User: The site on DUF2314 domain-containing protein from Ralstonia (possibly one domain of it) poses a mixed chemical problem. Greasy patches lie beside charged side chains and stretches of exposed backbone, so a binder must bury carbon, match charge and satisfy polar backbone groups all at once. The starting point is a 65-residue minibinder with two helices and a loop-like tail.
Target sequence: MFLFWRKKKAEPPTASPEEPLFVRVHDQDEEMMHAHARASASLDQFVTHLQRPGGHICAAKLRLNDPESSERLGEQRFVNLWLAPIQQDSLGNVFRGQFFEVPKELAQWYRVGQARQFTRDDIVDWFVNDAGLMHGAFTLRVVRERLAESKRAEFDRHTGVVQWADDGAGSHSK
Starting binder: MKITPEEFKAFFRQFFEQMQEFLKKHGPEAREEARRKMREFQRALQKYLEDQGISLKDFQFILPD

In silico complex, binder last:
Amino acid sequence: MFLFWRKKKAEPPTASPEEPLFVRVHDQDEEMMHAHARASASLDQFVTHLQRPGGHICAAKLRLNDPESSERLGEQRFVNLWLAPIQQDSLGNVFRGQFFEVPKELAQWYRVGQARQFTRDDIVDWFVNDAGLMHGAFTLRVVRERLAESKRAEFDRHTGVVQWADDGAGSHSK
Amino acid sequence: MKITPEEFKAFFRQFFEQMQEFLKKHGPEAREEARRKMREFQRALQKYLEDQGISLKDFQFILPD
């Protein structure tokens, strides 16, 4: 079952620290806020992709409690983390996914591979990777545009992207 | 031995990298074969989750075939 991507014994799994590709960021700049708004406004498109037959990978970015910061500061603080793959329950009311990346400072509360149930209200971004054709990913597009051109190829490799779909409607058109 | 959380992250990322390499090498005409490989990955992932006891009532991957 894992044979395709494990046939090349090019590199052992590494425990060495890698910066998470989908970094927890508290950037509240206007561009990122706009990207989150576009994601929220297009959630029906995400659900449509979830409901069609597979061959694509769906992910969701969730707004979650940051318990350490909340306790330290005495007020509720949040972090955004990506989960993949996303499934939807048979009634369509709830979703489930596994934490895809978790920064080391959050590891005691959220763990890679851990399942989490959530609702539409928790979703702040989404993507669908359809065999290299990437739909959604509005905040990832912002991050990518901020990278030096020479670093975008590595970014695309980490998300498996070959082409960024334009059906996300102008995430960077201005 | 079951896949650890660290292996899940690295393994999942390795799949993305290998899939992208495949598509870049073979072009858009290979997209349907890439979708078959993604379905195989999703089936493996479902088995992994079941082996870990991670299951919610009424949840399942939406898989063709």
What do we know about how these designs behave?

Model: Only what is modelled. Every structure and every ranking here is computed, and nothing has been measured, so real binding remains unknown. The starting binder is the first reference, and each variant is compared with the best design so far.

User: Take Arg31His, on the binder's helix 2. It trades a long, charged side chain for a shorter aromatic ring. How does it fare?

Model: Arg31His is predicted to be deleterious, so the reference stays. Arg31 packs on the target's Ala131 and hydrogen-bonds to the backbone of Asp130 and Ala131. The variant has no placement reliable enough to say what His31 touches. A plausible reason is that histidine is shorter and less strongly charged than arginine.

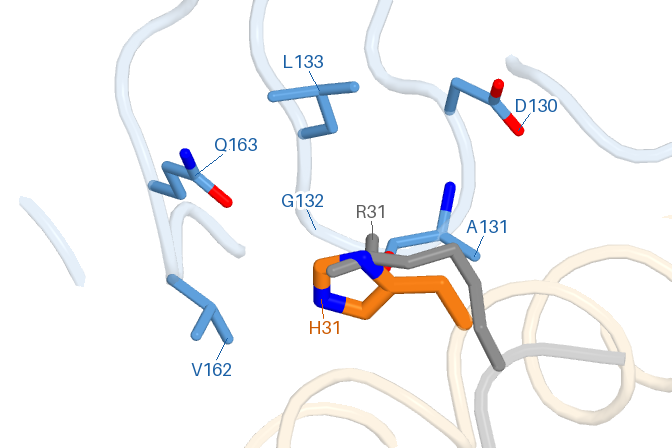
Arg31His laid onto the earlier design's pose near target residues Asp130, Ala131 and Val162, with the old side chain gray, the new one orange and the target's residues blue. The close-ups each come from a single predicted structure, whose polar contacts are dashed; the discussion ignores those that don't recur across predictions.

User: Next is Ala34Val, also on helix 2, which adds a little greasy bulk.

Model: Ala34Val ranks far higher and becomes the new reference. Ala34 makes only slight contact with the target's Ala131, whereas Val34 packs against it properly. Elsewhere, the binder's Gln42 gains a hydrogen bond to the backbone of Gly55. The likely reason is that valine's extra carbon fills space beside a small, nonpolar neighbour.

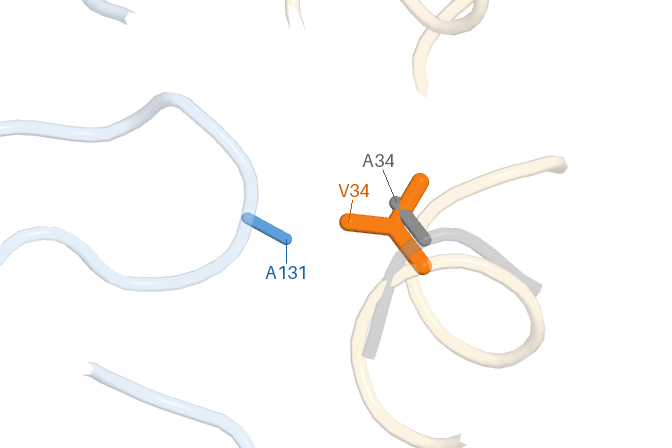
Ala34Val beside the target's Ala131.

User: What about Met38Ala, which cuts a long, flexible helix 2 side chain down to a methyl group?

Model: Met38Ala is predicted to be neutral, and the reference is kept. Met38 packs on the target's Gly55, His56 and Ile57, while Ala38 keeps only Gly55. Gln42 also loses its bond to Gly55. Against that, the binder's Arg13, Phe15 and Pro64 gain packing on His158, Phe4 and Pro53, which may offset the loss.

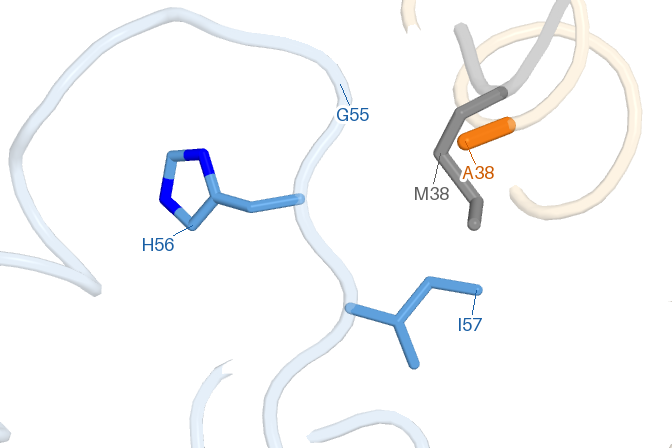
Met38Ala near the target's Gly55, His56 and Ile57.

User: Then a double replacement, Glu17Trp/Ile62Asn. The first puts a large aromatic on helix 1 and the second a polar side chain in the tail.

Model: Glu17Trp/Ile62Asn scores about level with the reference, which stays in place. Glu17 packs on the target's Arg157; Trp17 keeps that contact and adds Pro12 and Pro13. In the tail, Ile62 packs on Gln51 and Pro53, whereas Asn62 packs on Arg52 and Pro53 and hydrogen-bonds to the backbone of Gln51 and Arg52. More contacts bring no predicted gain, and the pair can't show whether one change masks the other.

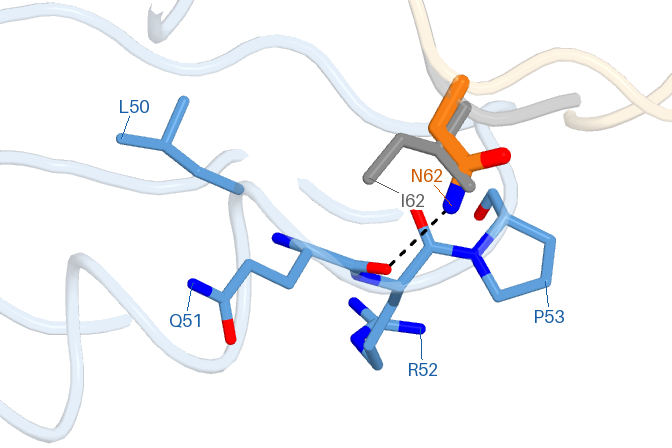
Ile62Asn near the target's Leu50, Gln51, Arg52 and Pro53.

User: Now Glu7Met/Arg35Glu: a charge removed from helix 1 and a charge reversed on helix 2.

Model: Glu7Met/Arg35Glu is a far poorer predicted binder, and it isn't carried forward. Arg35 packs on the target's Gly55 and forms a salt bridge with Asp130. Glu7 has no steady target contact. The new side chains can't be placed reliably, but glutamate at 35 would put negative charge near negative Asp130. That is a likely contributor, though the pair doesn't isolate it.

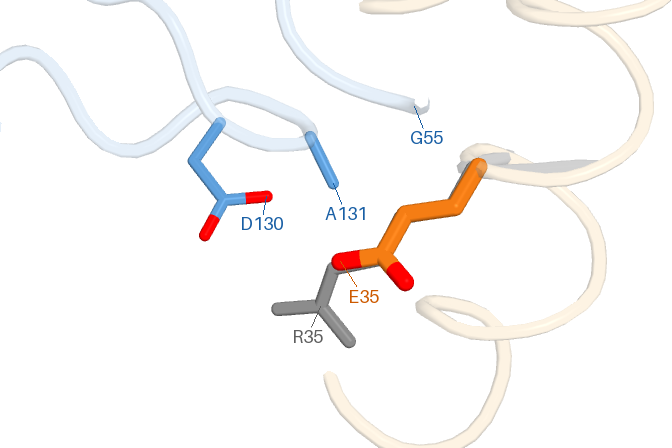
Arg35Glu laid onto the earlier design's pose, near the target's Gly55, Asp130 and Ala131.

User: And Glu6Pro/Leu23Phe, with both changes on helix 1?

Model: Glu6Pro/Leu23Phe is predicted to be strongly deleterious, and the reference stands. Leu23 packs on the target's Ala131 and Val162, while Glu6 has no steady contact. No trustworthy pose shows what replaces them. Proline can disturb a helix and phenylalanine is bulkier than leucine, so either could be at fault.

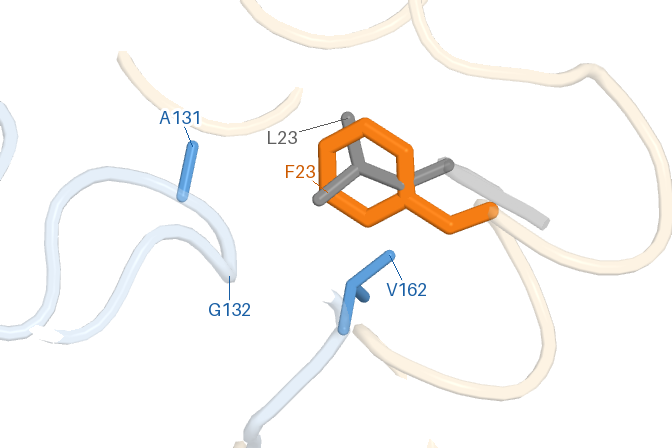
Leu23Phe near the target's Ala131, Gly132 and Val162.

User: Glu7Met comes up again, this time with Lys24Ser, which shortens a charged side chain further along helix 1.

Model: Glu7Met/Lys24Ser ranks far lower, leaving the reference unchanged. The old contacts don't explain so large a drop: Glu7 has no steady one, and Lys24 only grazes the target's Val162. The variant's own pose is too uncertain to help. Both pairs containing Glu7Met do badly, which raises suspicion about Met7 but doesn't prove it responsible.

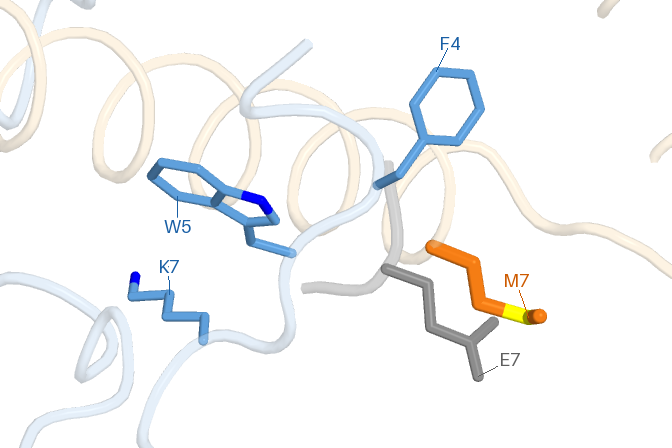
Glu7Met near the target's Phe4, Trp5 and Lys7.

User: Consider Phe16Trp/Ile62Leu. One aromatic replaces another on helix 1, and one greasy side chain replaces another in the tail.

Model: Phe16Trp/Ile62Leu is a far poorer predicted binder, so the reference holds. Trp16 keeps Phe16's packing on the target's Ile57, Phe100, Thr159 and Gly160 but loses His158. Leu62 packs on Pro85, giving up Gln51, Pro53 and a backbone hydrogen bond with Gly54. Leu23 also leaves Ala131, and Gln42 loses its bond to Gly55. Tryptophan's extra size may fit poorly, but the tail change could matter as much.

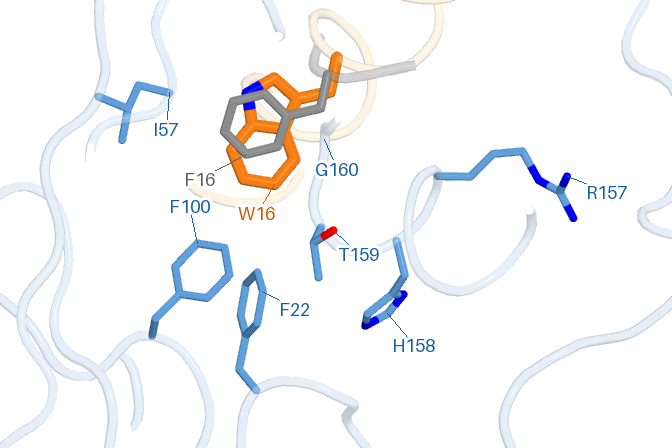
Phe16Trp near the target's Ile57, Phe100, His158 and Gly160.

User: What does Gln20Phe/Phe59Leu do? It puts an aromatic in place of a polar side chain on helix 1 and removes an aromatic from the tail.

Model: Gln20Phe/Phe59Leu is predicted to be neutral, and the reference remains. Gln20 packs on the target's Arg157, Gly160 and Val162 and hydrogen-bonds to the backbone of Val161. Phe20 gives up that bond but packs on Asp156, Arg157, Val161 and Val162. Leu59 has no steady contact, although Phe59 packs on several residues from Gln87 to Arg96. The pose shifts too, so gains and losses may cancel, with no telling which change does what.

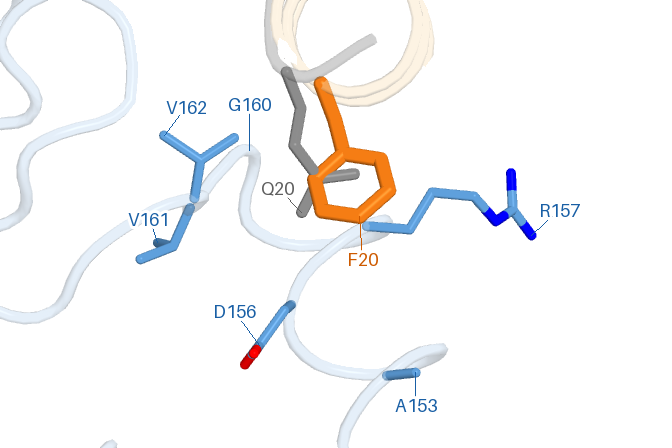
Gln20Phe near the target's Asp156, Arg157, Val161 and Val162.

User: Position 20 again, now as Gln20His/Arg31Leu: a polar ring on helix 1 and a greasy side chain for a charged one on helix 2.

Model: Gln20His/Arg31Leu scores far below the reference, which doesn't change. Gln20 and Arg31 each hydrogen-bond to target backbone, at Val161 and Ala131 respectively. The variant's placement is too uncertain to show what survives. Leucine can't form such a bond through its side chain, which may be costly, but this pair alone can't separate the two changes.

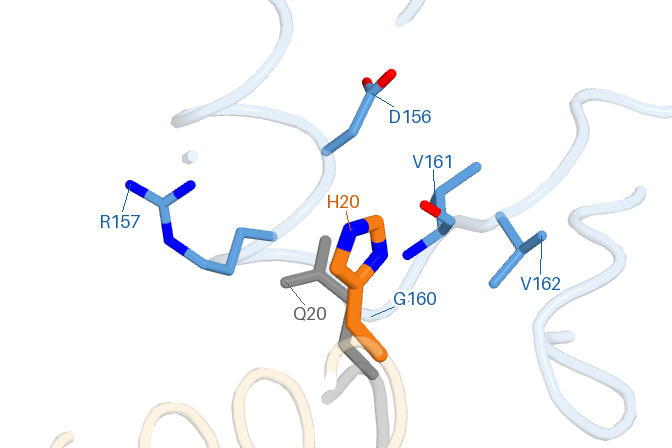
Gln20His near the target's Asp156, Arg157, Gly160 and Val161.

User: Leu49Gly strips a greasy side chain from near the end of helix 2. Does the binder tolerate it?

Model: Leu49Gly ranks higher and becomes the new reference. The contacts don't clearly explain why. Leu49 packs on the target's Gln98, while Gly49 makes only faint contact there. In a shifted pose, Ala10 and Phe11 reach Pro13 and Phe22 reaches Phe2, but Phe12 leaves Pro85, and Arg31 and Gln42 lose hydrogen bonds to the backbone of Ala131 and Gly55. Glycine often loosens helices, so this isn't a general recipe.

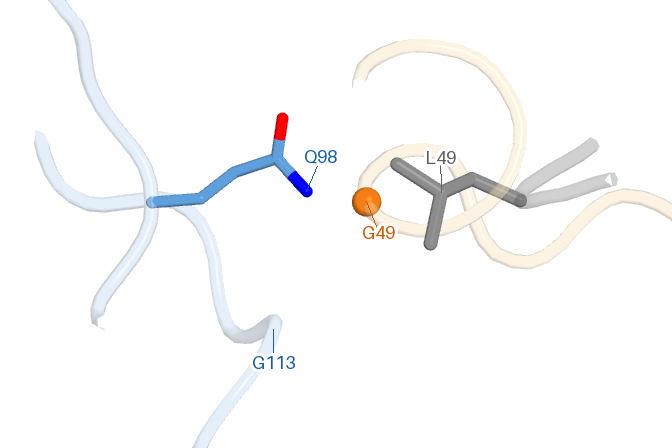
Leu49Gly near the target's Gln98 and Gly113, with the old binder laid onto the new pose.

User: Next, Arg39Ala removes a long, charged side chain from helix 2.

Model: Arg39Ala is predicted to weaken binding, and the reference is retained. Arg39 packs on the target's Gly54 and Gly55 and hydrogen-bonds to the backbone of Gly54. Ala39 has no steady contact, the pose shifts, and the binder's Ala30 comes away from Phe2. Alanine is too short and nonpolar to replace the lost bond, which probably accounts for some of the drop.

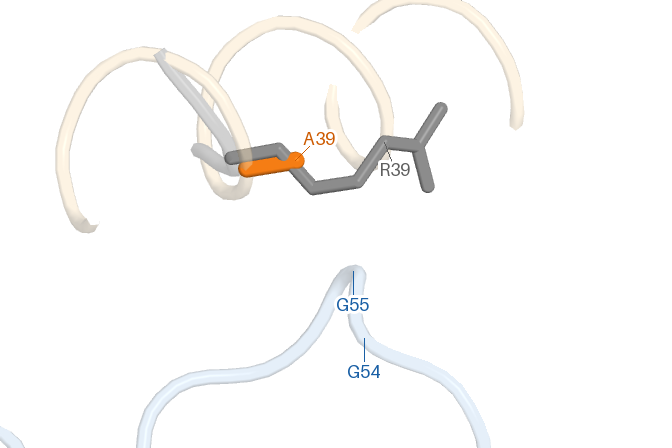
Arg39Ala near the target's Gly54 and Gly55.

User: Arg31Ile tests a branched, greasy side chain at 31, with no second change.

Model: Arg31Ile is predicted to be strongly deleterious, so the reference stays. In this reference Arg31 packs on the target's Ala131 without the earlier hydrogen bond. Where Ile31 would sit is unclear. Histidine also fares worse here, as does leucine in its pair, which suggests that arginine's length and charge matter more than greasiness.

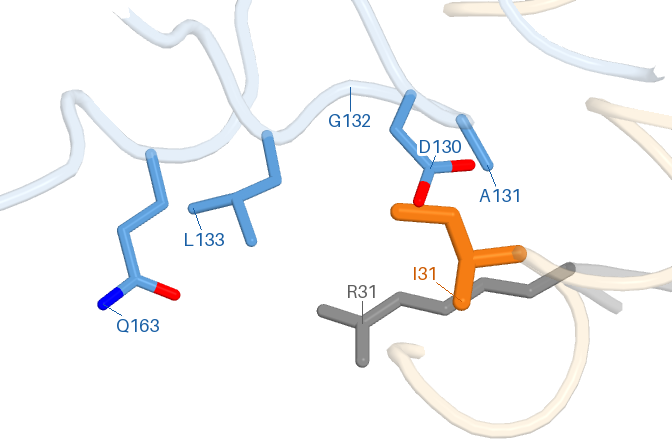
Arg31Ile laid onto the earlier design's pose, near the target's Asp130, Ala131 and Gln163.

User: And Arg35Asp, a charge reversal on helix 2 made alone?

Model: Arg35Asp ranks far lower, and the reference is unchanged. Arg35 packs on the target's Gly55 and pairs with Asp130 in a salt bridge. The variant gives no dependable pose, but aspartate would swap attraction for likely repulsion. With no partner change to blame, this strengthens the case against negative charge at 35.

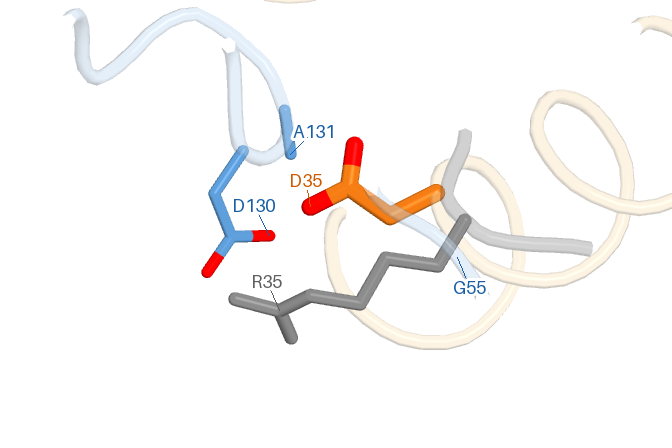
Arg35Asp laid onto the earlier design's pose, near the target's Gly55, Asp130 and Ala131.

User: Gln20His returns, now with Leu45Val, a slight trim on helix 2.

Model: Gln20His/Leu45Val is a better predicted binder and becomes the new reference. Gln20 hydrogen-bonds to the backbone of the target's Val161; His20 does so to both Asp156 and Val161, and also packs on Asp156. Val45 keeps Leu45's packing on Pro85 and its backbone hydrogen bond to Gln98. The pose shifts: Glu21 and Lys24 gain Arg157 and Val162, while Pro5, Lys9 and Phe11 each lose a contact. His20's added bond may help, but the pair doesn't isolate it.

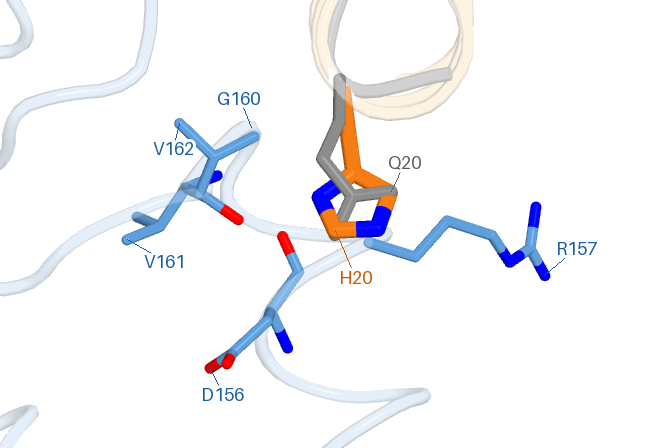
Gln20His near the target's Asp156, Arg157, Gly160 and Val161.

User: What of His20Asn/Glu33Val, a smaller polar group on helix 1 and a charge replaced by a greasy side chain on helix 2?

Model: His20Asn/Glu33Val scores far below the reference, which holds. His20 hydrogen-bonds to the backbone of Asp156 and Val161 and packs on Asp156, Arg157 and Gly160; Glu33 has no steady contact. The new pose is unreliable. Asparagine is smaller and may not cover the same ground, but Val33 could also contribute.

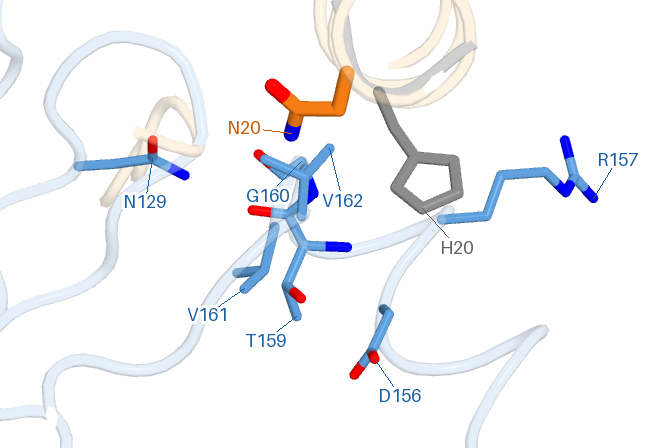
His20Asn laid onto the earlier design's pose, near the target's Asp156, Arg157, Gly160 and Val161.

User: Finally, Gln42Asn shortens a helix 2 side chain while keeping its amide.

Model: Gln42Asn is predicted to be deleterious, so the reference stands. Asn42 keeps the hydrogen bond to the backbone of the target's His56 and the packing on Pro85, but loses Ile57. Phe15 gains Ile57, and Phe22 and Val34 gain Trp5, yet these don't make up for it. The shorter reach is a likely reason.

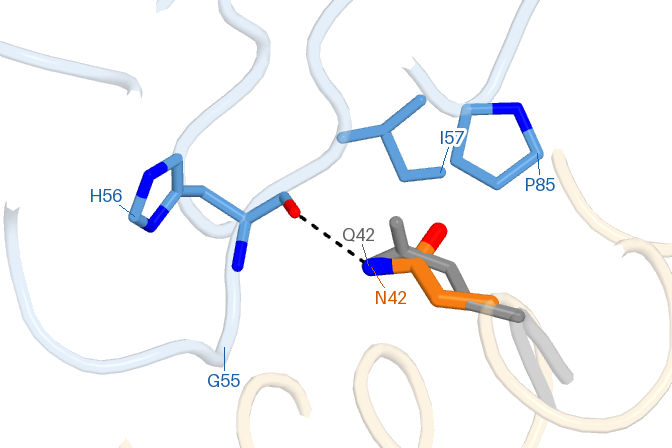
Gln42Asn near the target's Gly55, His56, Ile57 and Pro85.

User: Which design is best overall, then?

Model: The one carrying Ala34Val, Leu49Gly, Gln20His and Leu45Val, which ranks far above the start.
Final binder: MKITPEEFKAFFRQFFEQMHEFLKKHGPEAREEVRRKMREFQRAVQKYGEDQGISLKDFQFILPD

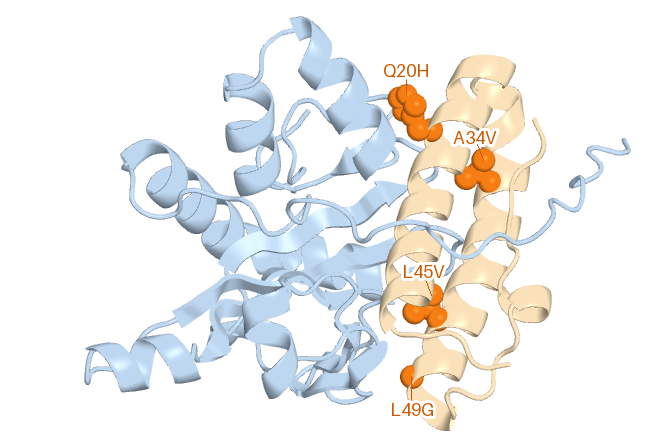
The whole final complex, with the target pale blue, the binder pale orange and the side chains that differ from the start shown as orange spheres.

User: So what does this target want from a binder?

Model: The predictions favor two helices that combine well-placed arginines with snug greasy contacts. On helix 2, keep arginine at 31, beside Ala131; histidine and isoleucine do worse alone, and leucine does in a pair. Keep arginine at 35, opposite Asp130, and avoid acids there. Arginine at 39 suits the backbone around Gly54, and glutamine at 42 reaches both His56 and Ile57. Valine at 34 fills the space by Ala131 better than alanine. Position 38 is more forgiving, since methionine and alanine rank alike.

On helix 1, position 20 favors a side chain that can bond to the backbone of Asp156 and Val161. Histidine looks promising, though its gain came alongside Leu45Val; phenylalanine was neutral in a pair, and asparagine did badly in one. Phenylalanine at 16 and leucine at 23 pack well in the final model, and the pairs that enlarged them fell sharply, without proving those changes to blame. Treat Glu7Met with similar caution.

Glycine at 49 is favored for reasons the contacts leave open. Above all, counting contacts isn't enough: some variants gain them without ranking higher.